# Shaping a nanobody against Enhancer of rudimentary homolog

The target, Enhancer of rudimentary homolog: MSHTILLVQPTKRPEGRTYADYESVNECMEGVCKMYEEHLKRMNTNSPSITYDISQLFDFIDDLADLSCLVYRADTQTYQPYNKDWIKEKIYVLLRRQAQQAGK

The starting binder, a 119-residue nanobody: QVQLQESGGGLVQAGGSLRLSCAASGFTFNSYSSGWYRQAPGKEREFVAWIYVDGSTSYADSVKGRFTISRDNAKNTVYLQMNSLKPEDTAVYYCARSEYEEGTVTRYWGQGTQVTVSS

The site combines a strand with neighboring helices. The binder's CDR3 runs along the strand, making backbone hydrogen bonds to target I50, Y52 and I54. One target helix presents the charged residues E27, E30, K34 and E37, while another offers Y92, L95 and Q98. Numbering is sequential along each chain and follows no antibody scheme.

All structures and binding outcomes here are computed predictions, not measurements. Each variant is built on the best design so far and compared with it.

## CDR1, CDR2 and the target helices

With S31I and Y52H in the binder, the predicted verdict is much weaker binding. In the starting design, S31 in CDR1 makes a backbone hydrogen bond to target A102, and Y52 in CDR2 rests against target R97 and Q98. The variant has no reliable pose, so neither replacement can be singled out, and both are dropped.

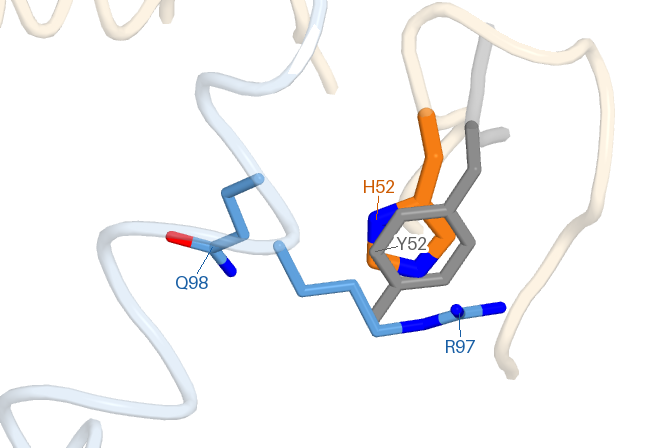
Binder Y52H beside target R97 and Q98, with the old side chain in gray, the new one in orange and target residues in blue. These views use one predicted model apiece and draw its polar contacts as dashes; a bond that most other predictions lack is treated as absent in the text.

With S33D, the binder is predicted to hold the target far less tightly. S33 in CDR1 lies against target Q98. A charged aspartate may be costly to bury where a small neutral residue fits, though no dependable pose confirms this. Serine stays.

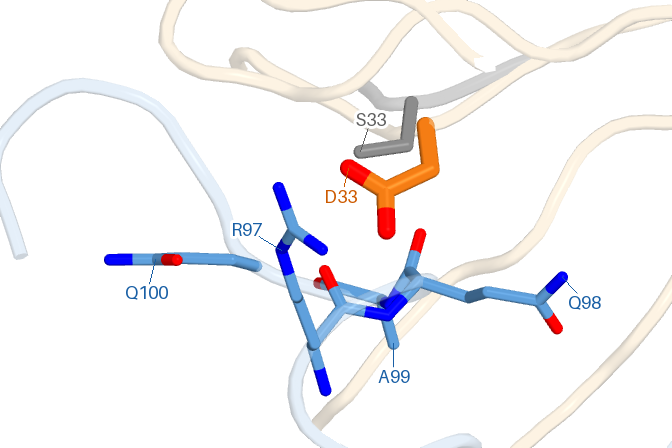
S33D laid onto the earlier design's pose, near target R97, Q98, A99 and Q100.

Carrying S33R, Y52F and R107W, the nanobody is expected to be a weaker binder than the starting design. Position 33 gains bulk and charge, position 52 loses a hydroxyl, and position 107 loses the charge that pairs with target E30 and E37. The new contacts are uncertain and the effects cannot be separated, so none is kept.

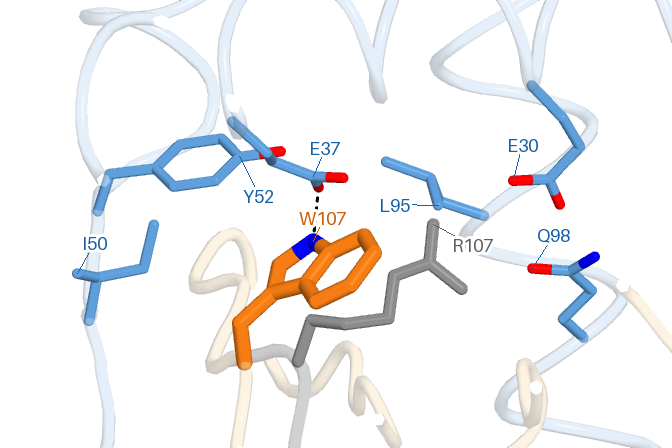
R107W among target E30, E37, I50, Y52, L95 and Q98.

## CDR3 between strand and helices

For Y100I, the computed verdict is worse binding. Binder Y100 lies against target I54, Y92 and R96. A shorter, branched isoleucine may cover that surface less well than an aromatic ring, although the variant cannot be placed with confidence. Tyrosine stays.

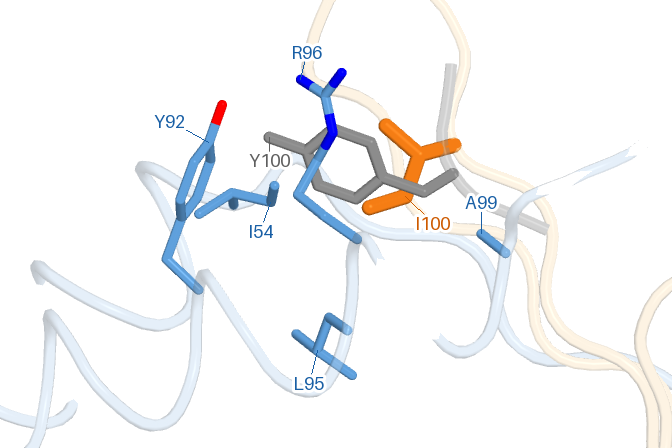
Y100I near target I54, Y92, L95, R96 and A99.

With G103L, the modelled binder appears to grip the target more tightly. Glycine offers only a backbone hydrogen bond to target I54. Leucine keeps it and adds packing against target I54, Y92 and R96, plausibly burying more nonpolar surface. The pose also shifts: binder W50 now meets target K34 and binder Y52 meets target E30, while binder S31 trades its bond with target A102 for one with Q98. G103L is carried forward.

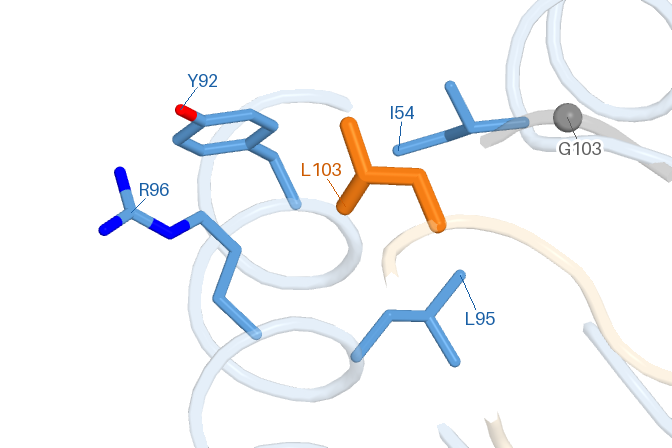
G103L near target I54, Y92, L95 and R96, with the old binder laid onto the new pose.

Carrying R107A, the nanobody is predicted to be a stronger binder than the best design so far. Alanine gives up a salt bridge to target E37 but still touches that residue and keeps the backbone bond to target I50. Elsewhere, binder S56, S98 and Y100 gain hydrogen bonds to target E27, E37 and E30, respectively. Removing the long arginine may let the surfaces settle together, repaying the lost salt bridge. R107A is kept.

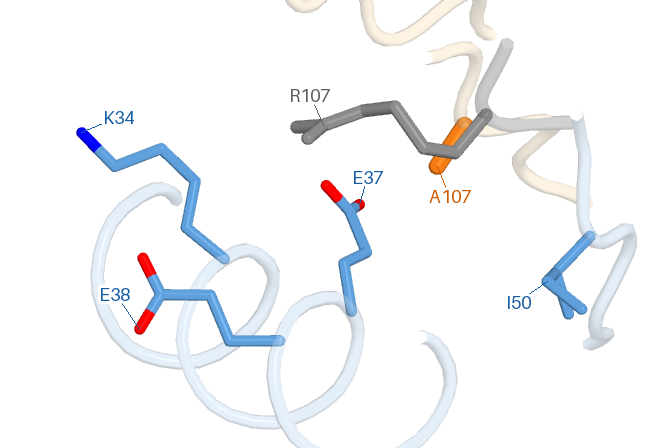
R107A beside target K34, E37, E38 and I50.

## CDR2 and the CDR3 tip

For S56G with E101Y, predicted binding worsens sharply. Glycine removes the hydroxyl that can bond to target E27, and tyrosine puts a large ring where binder E101 only grazes target A99. Without a trustworthy pose, the cause remains open. Neither replacement is kept.

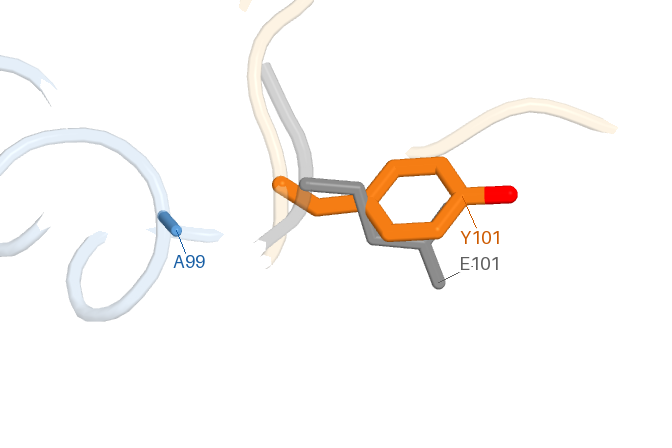
E101Y laid onto the earlier design's pose, near target A99.

With L103K, the binder is expected to bind less tightly. The backbone bond to target I54 survives, but leucine's packing against target I54, Y92, L95 and R96 disappears. This suggests that the patch rewards a nonpolar side chain, and that length alone is not enough. Leucine stays.

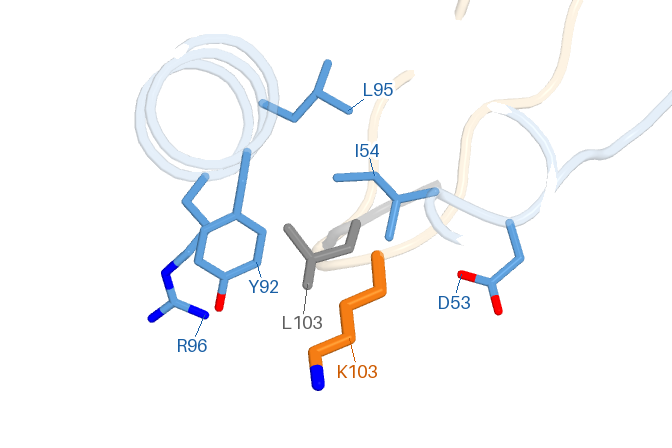
L103K among target D53, I54, Y92, L95 and R96.

Carrying Y52R and V53I, the nanobody is computed to be a stronger binder. Where binder Y52 only leans on target E27 and E30, arginine forms salt bridges with both. Isoleucine extends valine's contact with target Q98 to Q101 and A102. Binder S58 also takes over from S56 in bonding to target E27, and binder K64 pairs with target E23. Charge matching and added packing may both contribute, and the two replacements go forward together.

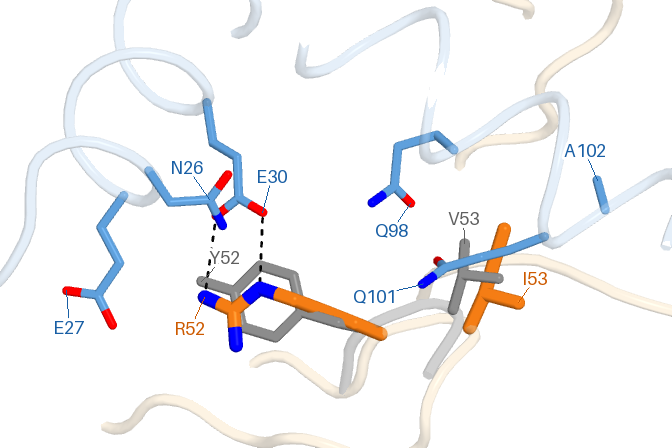
Y52R and V53I near target E27, E30, Q98, Q101 and A102, with the old binder laid onto the new pose.

## The paired strand and its flanking loops

For V105D, the predicted verdict is much worse binding. Binder V105 bonds to the backbone of target Y52 and nestles against target Y52 and L95. No reliable pose emerges for aspartate, but taking a charge out of water to face these largely nonpolar side chains is likely to be costly. Valine stays.

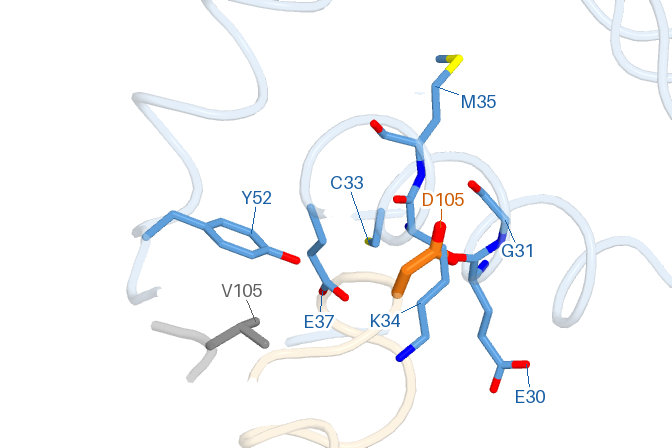
V105D laid onto the earlier design's pose, with target residues including E30, K34, E37 and Y52.

With N30S, E102G and A107I, the binder is predicted to bind more tightly. Position 30 has no lasting target contact before or after. Binder E102 only brushes target L95 and A99, whereas glycine makes a backbone hydrogen bond to target K104, perhaps because it lets the loop turn more freely. Binder F29 and E101 now reach that lysine too. Isoleucine at 107 retains the contact with target E37 and the backbone bond to I50. All three are carried forward, with their individual shares unknown.

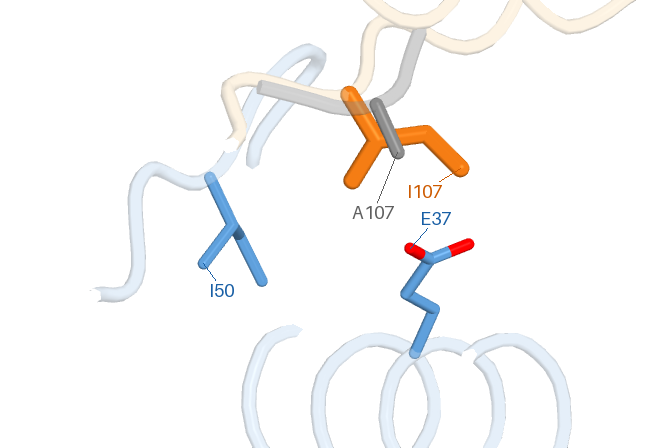
A107I beside target E37 and I50.

Carrying I53V, L103G and I107L, the nanobody is expected to be a far weaker binder. Valine keeps the same partners at 53, and leucine at 107 adds contact with target Y52. Glycine at 103, however, loses the packing against target I54 and Y92, and binder F29 and E101 leave target K104. The earlier G103L result makes glycine a likely contributor, though it is not isolated here. All three are dropped.

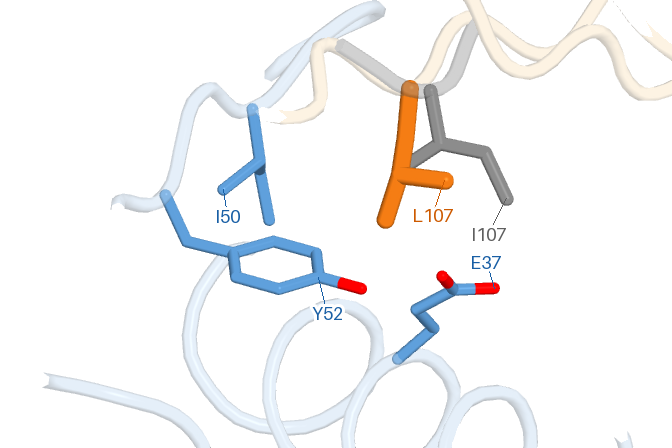
I107L beside target E37, I50 and Y52.

For R52E with L103R, computed binding falls steeply. Glutamate at 52 pairs with target K34, but loses the salt bridges to target E27 and E30 and puts a negative charge beside the latter. Arginine at 103 gains a salt bridge to target D53 while losing contact with Y92. The new charge pairs apparently fail to cover the losses, and neither replacement is kept.

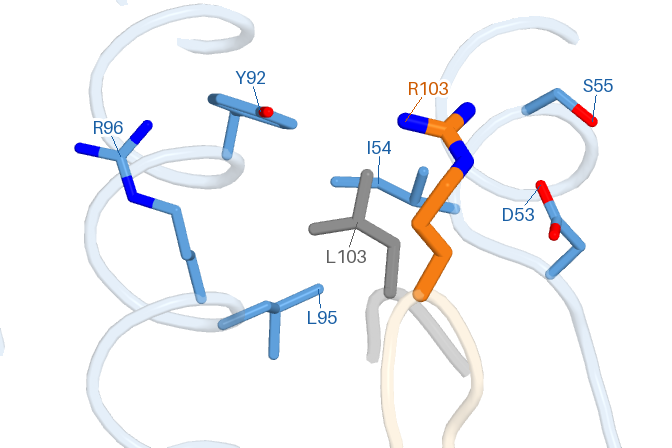
L103R among target D53, I54, S55, Y92, L95 and R96.

With R52E, D54N and I107F, the modelled binder appears to bind far less tightly. Glutamate again sits close to target E30, and asparagine at 54 loses a faint contact with target Q101. Phenylalanine lies against target E37 and I50, and the pose shifts. Repulsion at 52 and bulk at 107 are both plausible causes. The set is discarded.

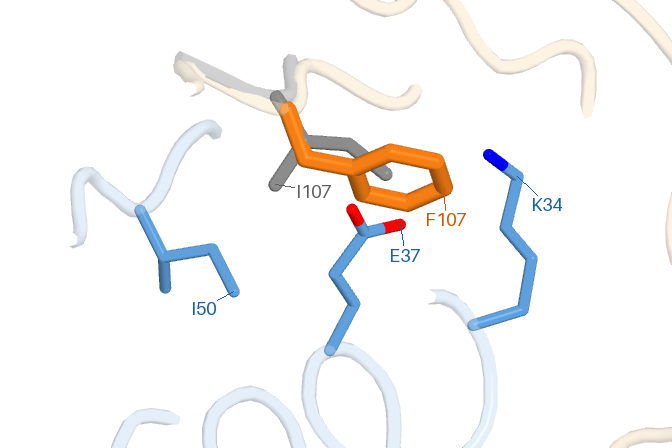
I107F beside target K34, E37 and I50.

Carrying V105F, the nanobody is predicted to be a much weaker binder. Phenylalanine keeps valine's backbone bond and its partners, target Y52 and L95, so the local contacts do not explain the drop. The larger ring may displace the loop: binder Y100 moves from target L95 to A102, and binder F29 and E101 lose target K104. Valine stays.

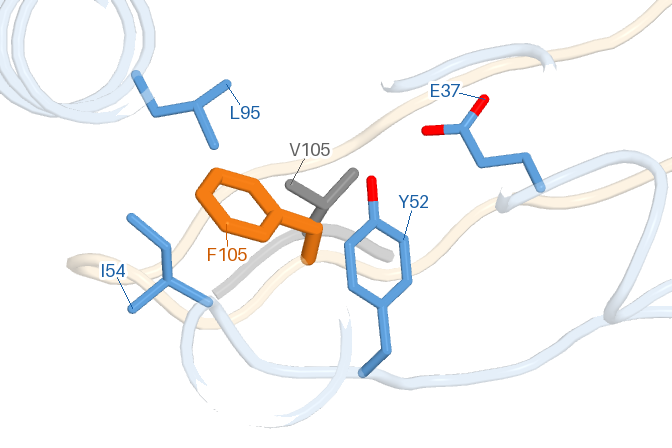
V105F among target E37, Y52, I54 and L95.

## Loop contacts with the helices and the target's tail

For I53S, G102V and Y108T, the computed verdict is weaker binding. Serine trades packing against target Q98 and Q101 for a hydrogen bond to Q101. Valine loses glycine's backbone bond to target K104, and threonine adds a hydrogen bond to target S49. The new polar contacts seem not to offset what is lost, though no single replacement can be blamed. None is kept.

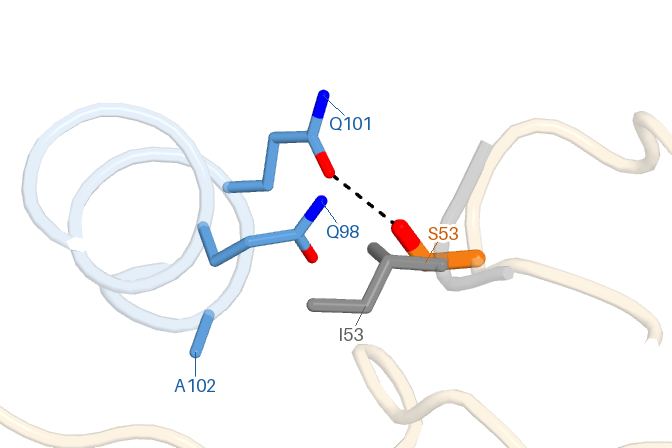
I53S beside target Q98, Q101 and A102.

With L103R alone, the binder is expected to bind less tightly. Arginine keeps the backbone bond and packing with target I54 but loses target Y92, and here it forms no salt bridge to D53. Like lysine, it seems a poor match for this nonpolar patch, so leucine stays. The drop is smaller than when R52E accompanies it, suggesting that the glutamate carries its own cost.

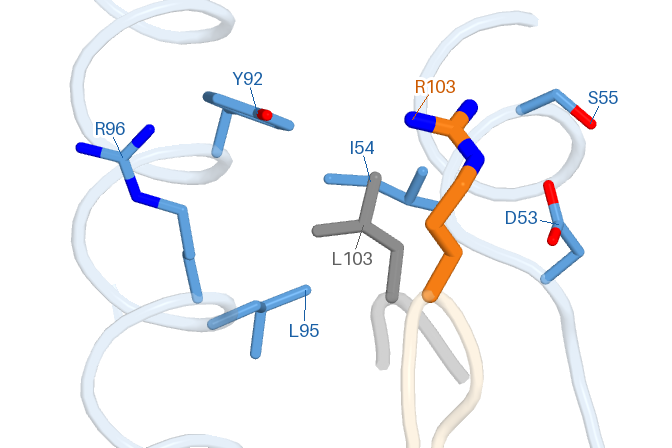
L103R as a single replacement, near target D53, I54, Y92, L95 and R96.

Carrying R52K, the nanobody is predicted to be far weaker than the best design so far. Lysine preserves the salt bridges to target E27 and E30, so charge alone cannot explain the result. Binder S58 loses its bond to target E27, and binder E101 and G102 lose target K104. Arginine's flat guanidinium group may hold a geometry that lysine's amine cannot, and it is retained.

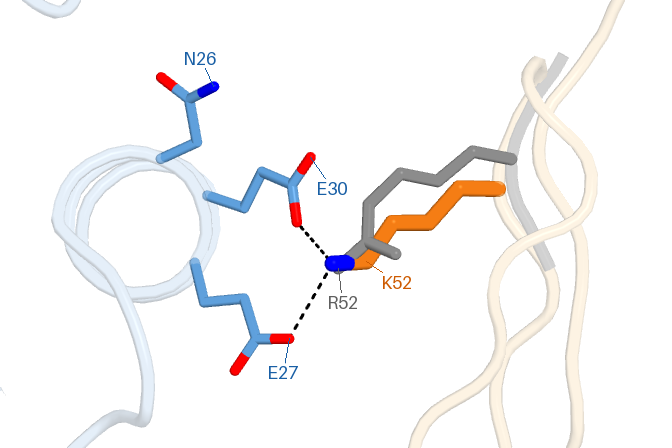
R52K beside target N26, E27 and E30.

For F29M with E101P, predicted binding worsens greatly. Both original residues rest against target K104, and neither replacement keeps a steady target contact. The backbone bond from binder G102 to that lysine also goes. Proline may restrict the loop, or methionine may fail to stand in for the ring. Both are dropped.

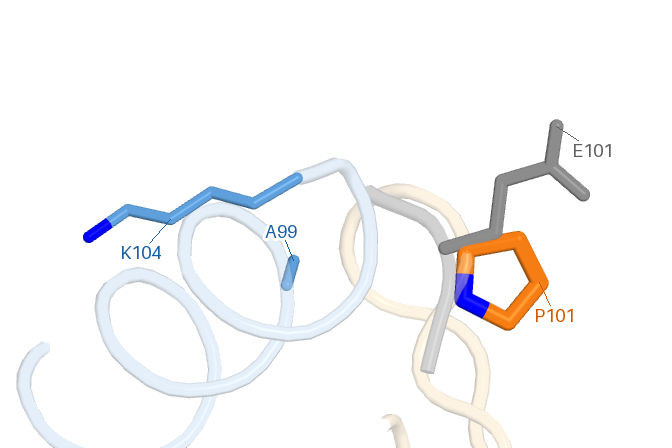
E101P near target A99 and K104.

## What this target wants from a binder

The best design overall carries N30S, Y52R, V53I, E102G, G103L and R107I, the last by way of alanine. Its interface is modelled with confidence, and its predicted binding is far stronger than that of the starting design.

Its sequence: QVQLQESGGGLVQAGGSLRLSCAASGFTFSSYSSGWYRQAPGKEREFVAWIRIDGSTSYADSVKGRFTISRDNAKNTVYLQMNSLKPEDTAVYYCARSEYEGLTVTIYWGQGTQVTVSS

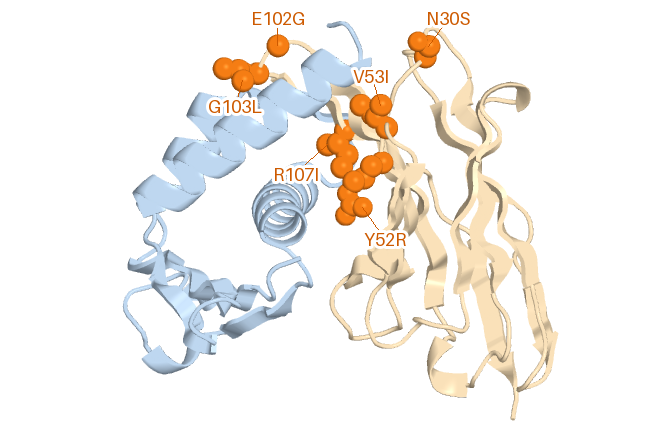
The whole final complex, with the target in pale blue, the binder in pale orange and side chains that differ from the start as orange spheres.

The predictions favor a binder whose backbone pairs along the target's strand, with binder positions 103, 105, 107 and 109 bonding to target I54, Y52, I50 and P48, respectively. Around that pairing they favor well-sized hydrophobic side chains: leucine at 103 against target I54 and Y92, valine at 105 against target Y52 and L95, and tyrosine at 100 against target L95 and Q98. Position 107 needs no salt bridge, since alanine outperforms arginine and isoleucine serves in the best design.

In CDR2, they favor arginine at 52, facing target E27 and E30. Isoleucine at 53 against target Q98 and Q101 also appears suitable, as do binder F29, E101 and G102 around target K104, although the evidence for these comes only from combined replacements.

They disfavor charged side chains at binder positions 103 and 105, an aromatic ring at 105, aspartate at 33, and lysine or probably glutamate at 52. Even a replacement that keeps its local partners can be predicted to bind much more weakly, so each is best judged across the whole interface.